The target was a DUF2513 domain-containing protein from Vibrionaceae, or possibly one domain of it: MKIDLGYIRQLLAVFLNSETAHIDYYSFPKGGVEYVNPETKNLDEKFLFHFQLLAENNLISNRNMDSYDLKSLGLYFGHGGDCTLSTVPLRLTQAGHDFALSLNEPDVFETLKENFSNKPLETIYATGQELLKHYAKKKLDALLSE

The starting design was a 69-residue minibinder: GPNAFEDLTEELLEALDEDERYTLLVLPPGAPDDEPPLLILIATAEVVRRKVRAYRRRGRYRFRVRIIN

Modelled complex:
């Protein structure tokens, strides 16, 4: 499965749009991110892929900042393909929040989507931060030249 | 809204189809429908029944299940 930056933006927006410091798995469907596939009635593969990728890159954590695996984020697989999502307080790390903000800048998002969507997530993240800084400078320069 | 969750009665628990998969919500006693569950389980009927029985030994939890089709 390939990285879908539009999906990542939508997933991270659930955290950004919350008025609480933490969310739980029940928050995702409320934000339009379904984790149950309606056809298979299994855990959605797109959700699993992107959630795990974000966790591995230290963009998502738990309240105590001690997530080492999916189970510490409340996601557990048993025998026979059953899946448990426990109500663990989830948060964006600082890097996760910075990434989410970069994806919410339209020029940054479109540039990453068109030119970097086939790159490792670490590269996409780093490029997004540089683009955000670049556009912030352009906006500042435009304001000062008025 | 669109999730079609129902309270899990004994009749419904016994009627679950072994060839189907279900989403089970385990909620605190007396919790309203919109309260975040303690646990979300995506599993077969056998696993759902086993989980429900395990939680019943621990207290008066509320159970809801998504039934589609």
């Amino acid at each position: 499965m390939k990285i879908d930056l539009g999906y990542i933006r939508q997933l991270l927006a659930v955290f950004l749009n919350s008025e609480t410091a933490h969310i739980d798995y029940y928050s995702f469907p409320k934000g339009g991110v379904e984790y149950v596939n309606p056809e298979t009635k299994n855990l959605d593969e797109k959700f699993l892929f992107h959630f795990q990728l974000l966790a591995e890159n230290n963009l998502i954590s738990n309240r105590n900042m001690d997530s080492y695996d999916l189970k510490s984020l409340g996601l557990y697989f048993g025998h026979g393909g059953d899946c448990t999502l426990s109500t663990v307080p989830l948060r964006l790390t600082q890097a996760g929040h910075d990434f989410a903000l970069s994806l919410n800048e339209p020029d940054v998002f479109e540039t990453l989507k068109e030119n970097f969507s086939n790159k490792p997530l670490e590269t996409i993240y780093a490029t997004g931060q540089e683009l955000l800084k670049h556009y912030a400078k352009k906006k500042l320069d435009a304001l000062l030249s008025e | 809204g669109p999730n079609a969750f129902e309270d899990l009665t004994e009749e419904l628990l016994e009627a679950l189809d072994e060839d189907e998969r279900y989403t089970l919500l385990v909620l605190p006693p007396g919790a309203p429908d919109d309260e975040p569950p303690l646990l979300i389980l995506i599993a077969t009927a056998e696993v759902v029944r086993r989980k429900v029985r395990a939680y019943r030994r621990r207290g008066r939890y509320r159970f809801r299940v998504r039934i589609i089709n």

Its second strand paired with the target's C83–T87 stretch through backbone hydrogen bonds from binder L38, I40 and I42. The two isoleucines also packed against a largely hydrophobic target patch that included Y35, V36, L43 and L85. Nearby, binder E20 and R21 met the target's K41–N42 loop, while binder P36 and P37 lay against target Y26.

All structures and binding effects described here were computed, and none was measured. Each trial was compared with the parent, the best design up to that point.

## Trial 1: positions 40 and 42

With I40→V + I42→N, predicted affinity fell sharply, and the binder could not be placed reliably. Both changes trimmed hydrophobic side chains on the pairing strand, and asparagine brought a polar amide to where isoleucine had met target V36, L43 and L85. Either could have contributed.

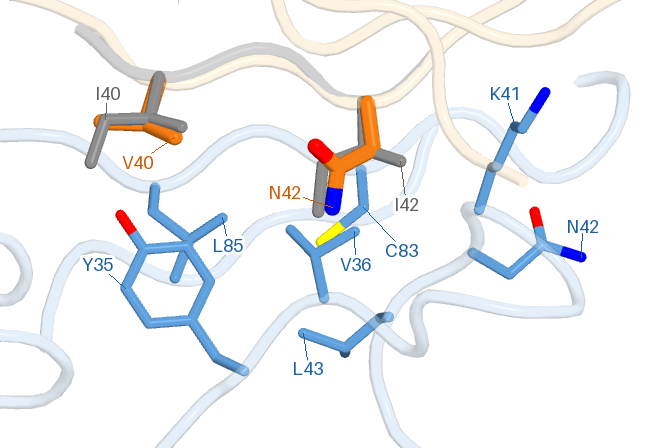
I40→V + I42→N laid onto the parent's pose near target Y35, V36, L43 and L85, with old side chains gray, new ones orange and target residues blue. These views use one predicted model apiece and draw its polar contacts as dashes; the description keeps to bonds found in a majority of the models.

## Trial 2: position 34

D34→E was predicted to be harmless. Both acids only grazed target Y26 and K30 from a binder loop, so the extra length apparently mattered little. The parent was kept.

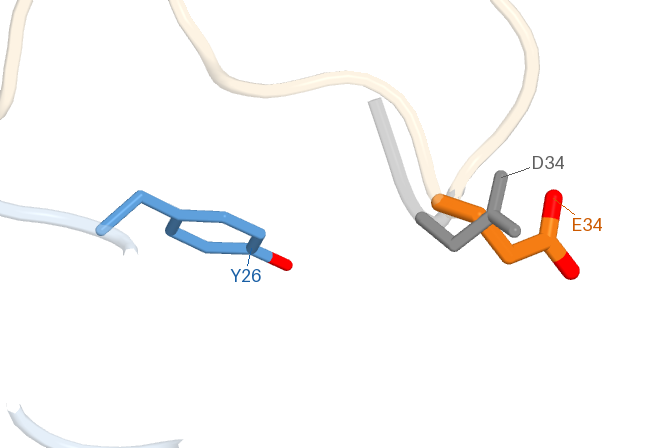
D34→E beside target Y26.

## Trial 3: position 44

T44→P improved predicted binding and gave a new parent. Threonine, on the pairing strand, had made no lasting contact, and proline just brushed target G80 and G81. Binder V47 now reached target G80 and binder I68 reached target V36 and P38, although binder I40 lost target L85. Proline's rigidity may have settled the neighboring backbone.

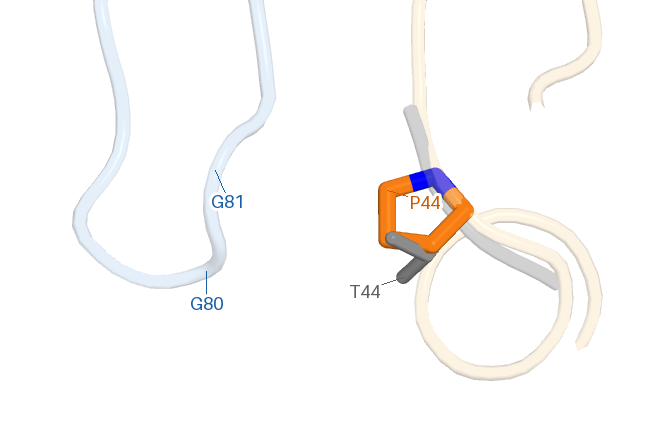
T44→P near target G80 and G81.

## Trial 4: position 21

R21→H left predicted binding about unchanged and was not kept. Arginine, on the binder's first strand, had hydrogen-bonded to target N42 and the G81 backbone. Histidine lost those bonds but packed against target K41 and N42, perhaps compensating. The salt bridge from binder E20 also disappeared.

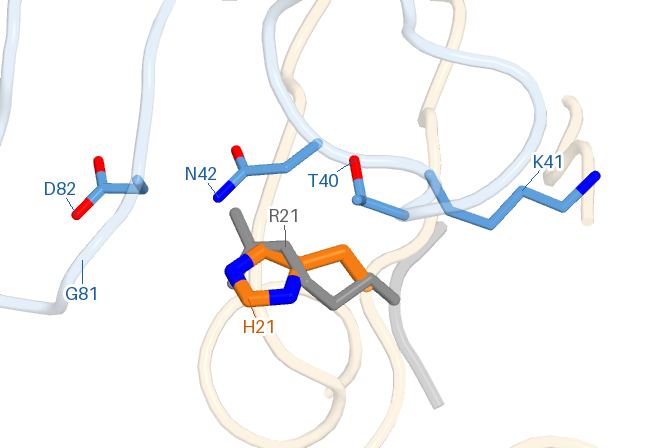
R21→H near target K41, N42 and G81.

## Trial 5: position 21

R21→L was predicted to be very harmful, leaving no dependable pose. Leucine cannot make arginine's hydrogen bonds, but histidine had managed without them. A purely hydrophobic side chain may simply have suited this polar site poorly.

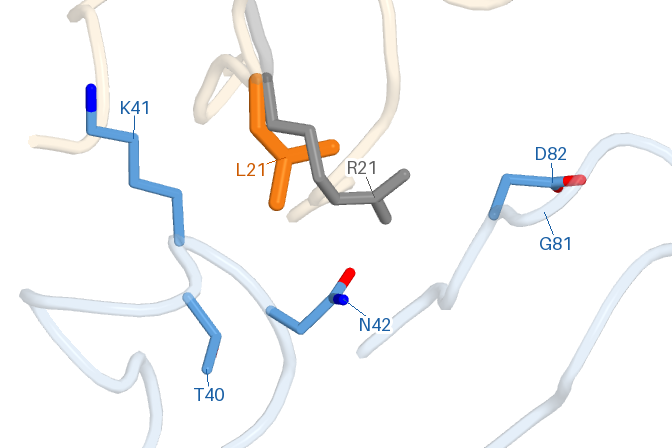
R21→L laid onto the parent's pose near target K41, N42 and G81.

## Trial 6: position 40

The I40→R variant was expected to be a far weaker binder, and its placement was uncertain. Isoleucine had rested against target Y35 while its backbone paired with target L85. A charge was probably costly in this hydrophobic setting.

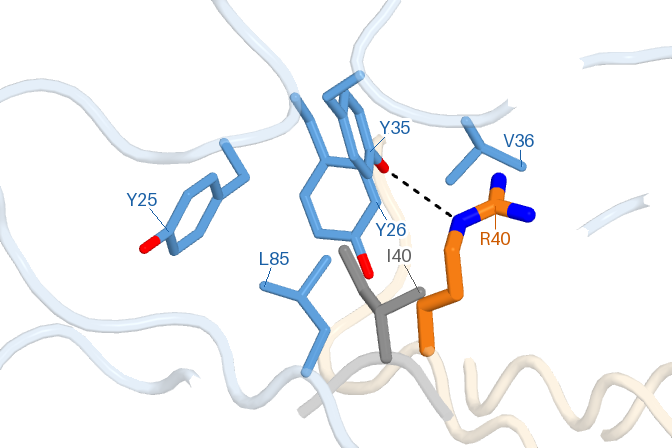
I40→R among target Y25, Y26, Y35, V36 and L85.

## Trial 7: positions 20 and 39

Predicted affinity held roughly level with E20→Y + L39→M, and the parent stayed. Tyrosine gave up the loop's salt bridge to target K41 and found no stable partner, while methionine lay against target T84 as leucine had. Binder R21 gained a hydrogen bond to the target's K41 backbone. The salt bridge seemed dispensable in this combination.

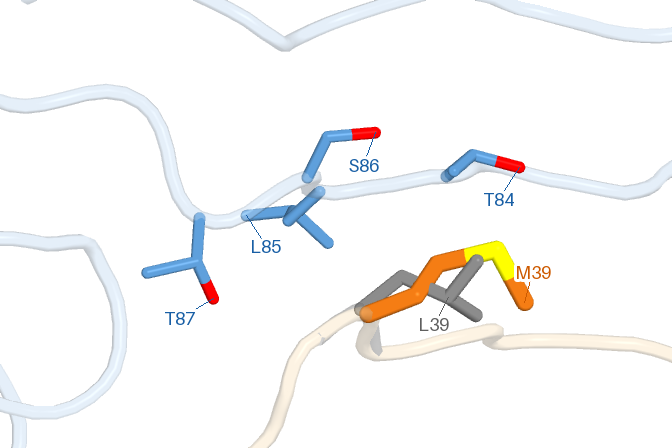
L39→M beside target T84, L85, S86 and T87.

## Trial 8: position 36

P36→F reduced predicted binding. Phenylalanine kept proline's contact with target Y26 and added target D24, so the contacts did not explain the loss. The binder loop may have benefited from proline's stiffness.

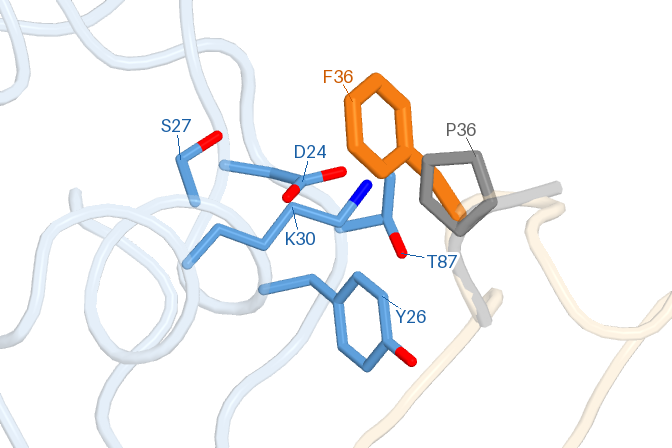
P36→F near target D24 and Y26.

## Trial 9: positions 20 and 39

E20→I + L39→I caused a large fall in predicted affinity, with no trustworthy complex. The changes removed the charge facing target K41 and put a β-branched side chain beside target T84. Since trial 7 had tolerated losing that charge, isoleucine's shape may have been at fault, at either position or both.

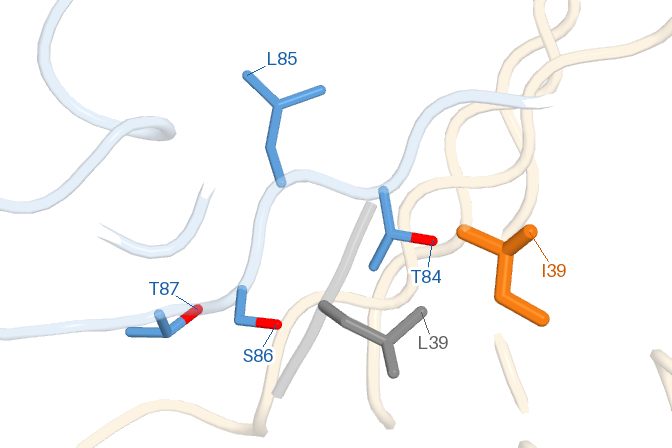
L39→I laid onto the parent's pose beside target T84, L85, S86 and T87.

## Trial 10: position 21

R21→E greatly reduced predicted binding, and no reliable pose emerged. Glutamate might seem a match for target K41, but it cannot donate a hydrogen bond to the target's G81 backbone, and nearby target D82 may have repelled it.

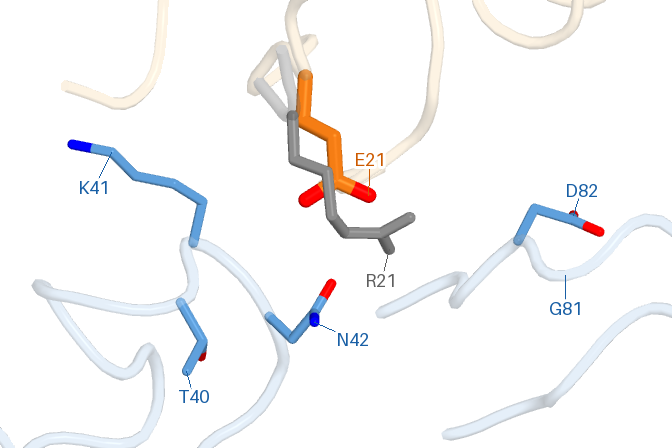
R21→E near target K41, N42, G81 and D82.

## Trial 11: positions 21 and 40

Together, R21→F + I40→E were predicted to be strongly harmful, and the binding geometry was left in doubt. Phenylalanine replaced the hydrogen-bonding arginine, and glutamate brought a charge to the position facing target Y35. Both echoed earlier losses, but their effects could not be separated.

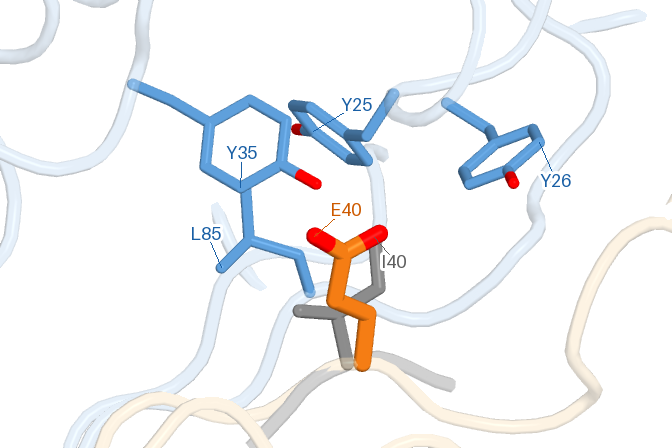
I40→E laid onto the parent's pose near target Y25, Y26, Y35 and L85.

## Trial 12: position 40

I40→V alone made little difference to predicted affinity and was not adopted. Valine kept the backbone pairing with target L85 and touched target Y26 instead of Y35. This tolerance pointed to I42→N as the likelier problem in trial 1, though the parent had differed then.

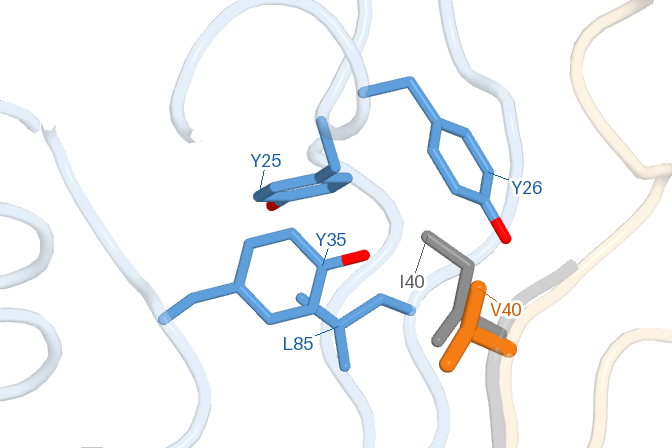
I40→V near target Y25, Y26, Y35 and L85.

## Trial 13: positions 18 and 67

E18→D + I67→L raised predicted affinity, and both changes were carried forward. Loop position 18 had no lasting target contact before or after, and leucine, on the third strand, lost isoleucine's contact with target K41. Binder R21 and I68 gained contacts with that lysine, while I68 left target V36 and P38. The benefit was probably indirect and could not be assigned to either change.

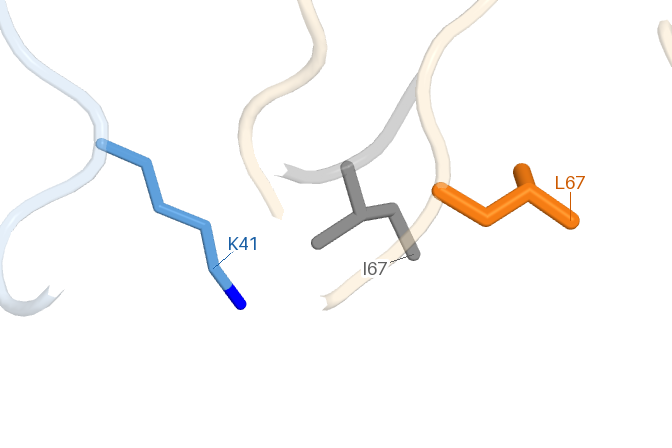
I67→L near target K41.

## Trial 14: position 68

Predicted binding was essentially unchanged by I68→V, so the parent remained. Isoleucine had packed against target K41, which the shorter valine only skimmed. This contact near the binder's end evidently counted for little.

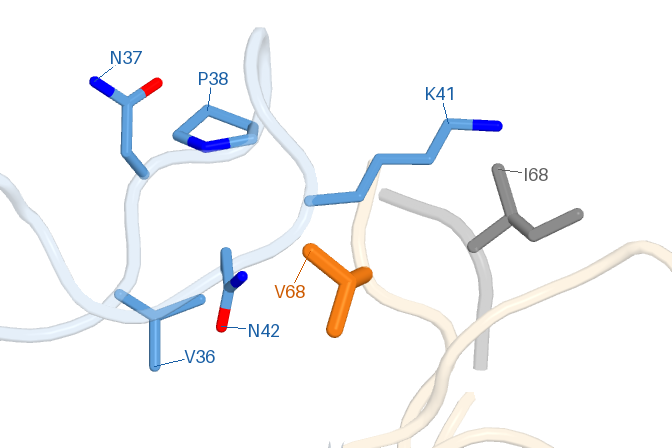
I68→V near target V36, P38 and K41, with the parent laid onto the new pose.

## Trial 15: position 42

I42→Y was predicted to be harmful. Tyrosine kept the pairing with target C83 and hydrogen-bonded to the target's K41 and L43 backbone, but lost isoleucine's packing against target V36, N42 and L85. The binder shifted, and its R21 lost hold of target K41 and N42. The ring was probably too bulky for the site.

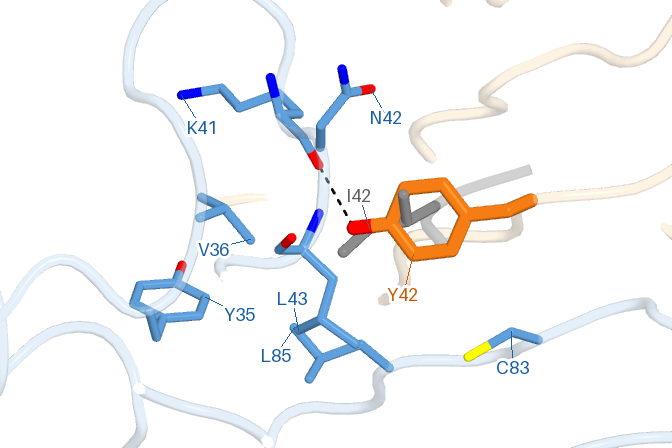
I42→Y among target V36, K41, N42, L43, C83 and L85.

## Trial 16: position 42

With I42→L, the design was expected to be a weaker binder. Leucine still met target V36, L43 and L85 but no longer N42, and binder I68 came away from target K41. Hydrophobicity alone seemed insufficient, perhaps because isoleucine's β-branching suits both the strand and this pocket.

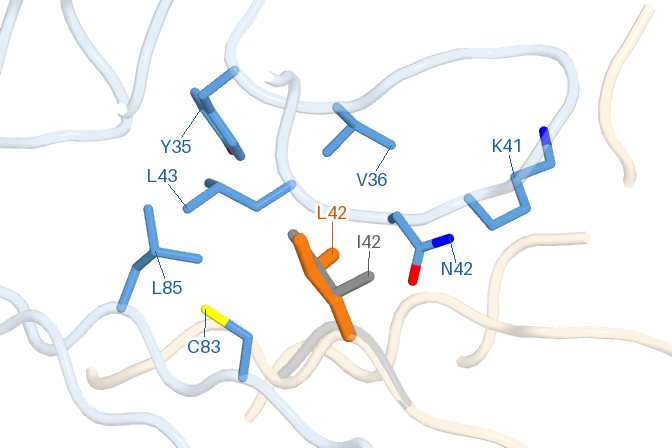
I42→L among target V36, N42, L43 and L85.

## Trial 17: position 40

Predicted affinity rose greatly with I40→M, and this variant became the parent. Isoleucine had packed against target Y25, Y35 and L85. Methionine packed against target Y26 and Y35, kept the pairing with L85 and added a hydrogen bond from its backbone to Y26. Binder T23 and I68 also reached target V36. A longer, flexible, nonpolar side chain plausibly fitted the tyrosines better.

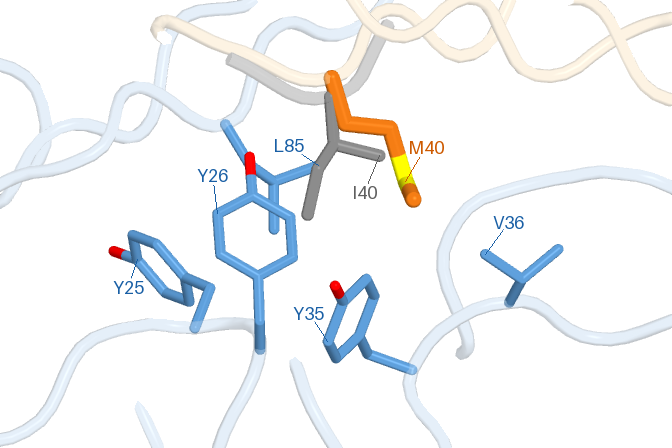
I40→M among target Y25, Y26, Y35, V36 and L85.

## Trial 18: position 21

R21→Q lowered predicted affinity steeply. Glutamine retained the contacts with target K41 but lost the hydrogen bonds to target N42 and G81, and binder T23, I42 and A43 each lost a contact. Polarity was evidently not enough. Histidine's ring may have supplied packing against target N42 that glutamine could not.

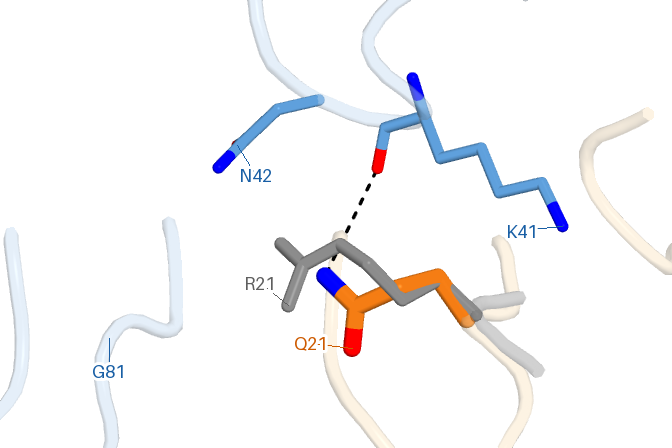
R21→Q near target K41, N42 and G81.

## Trial 19: positions 39 and 47

L39→K + V47→L was predicted to be very harmful. Lysine kept the contact with target T84 and added a hydrogen bond to target S86, while leucine, in the second helix, met target G80 and D82 as valine had. However, binder M40 lost its hydrogen bond to target Y26, and binder T23 left target V36. Either change may have disturbed the fit.

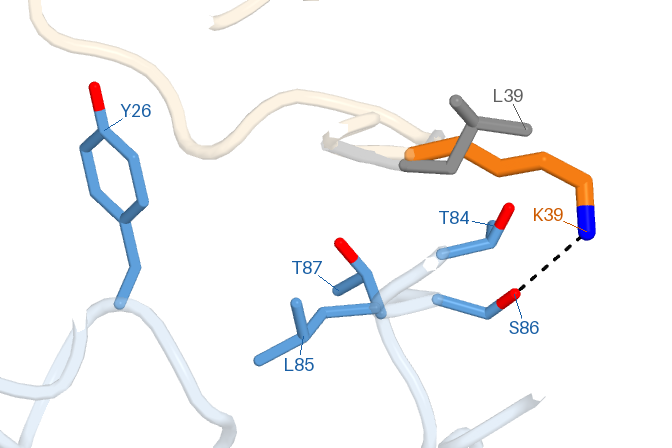
L39→K near target Y26, T84 and S86.

## The final design

The best design came from trial 17 and carried E18→D + I40→M + T44→P + I67→L: GPNAFEDLTEELLEALDDDERYTLLVLPPGAPDDEPPLLMLIAPAEVVRRKVRAYRRRGRYRFRVRLIN

It was expected to be a far stronger binder than the start, and its interface was modelled with confidence.

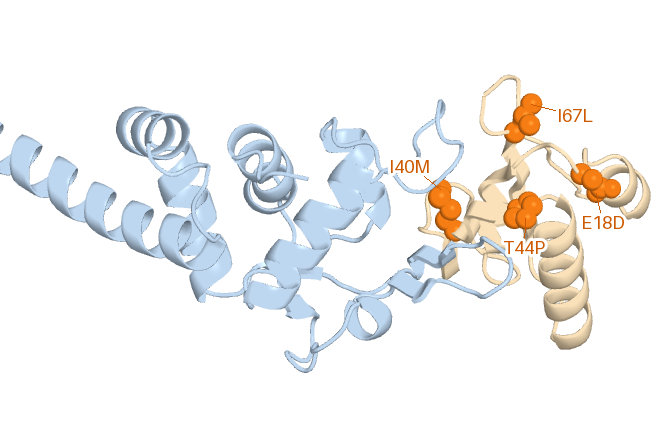
The whole final complex, with the target pale blue, the binder pale orange and the side chains that differ from the start as orange spheres.

## What the target wants

The predictions favored a binder strand paired with target C83–T87 through the backbone of positions 38, 40 and 42. Position 40 needed a nonpolar side chain, ideally methionine against target Y26 and Y35, and charge there fared badly. Position 42 preferred isoleucine against target V36, L43 and L85, even over leucine.

At binder position 21, the predictions favored arginine reaching target K41, N42 and G81. Histidine was tolerated, but leucine, glutamate and glutamine were not. Proline was preferred at 36 and 44. Leucine or methionine served at 39, whereas isoleucine and lysine appeared only in pairs that lowered predicted binding. Positions 34 and 68 accepted conservative changes.

The predictions argued against trading a good fit for extra contacts, since the variants with phenylalanine at 36, tyrosine at 42 and lysine at 39 all made new ones and still lost predicted affinity.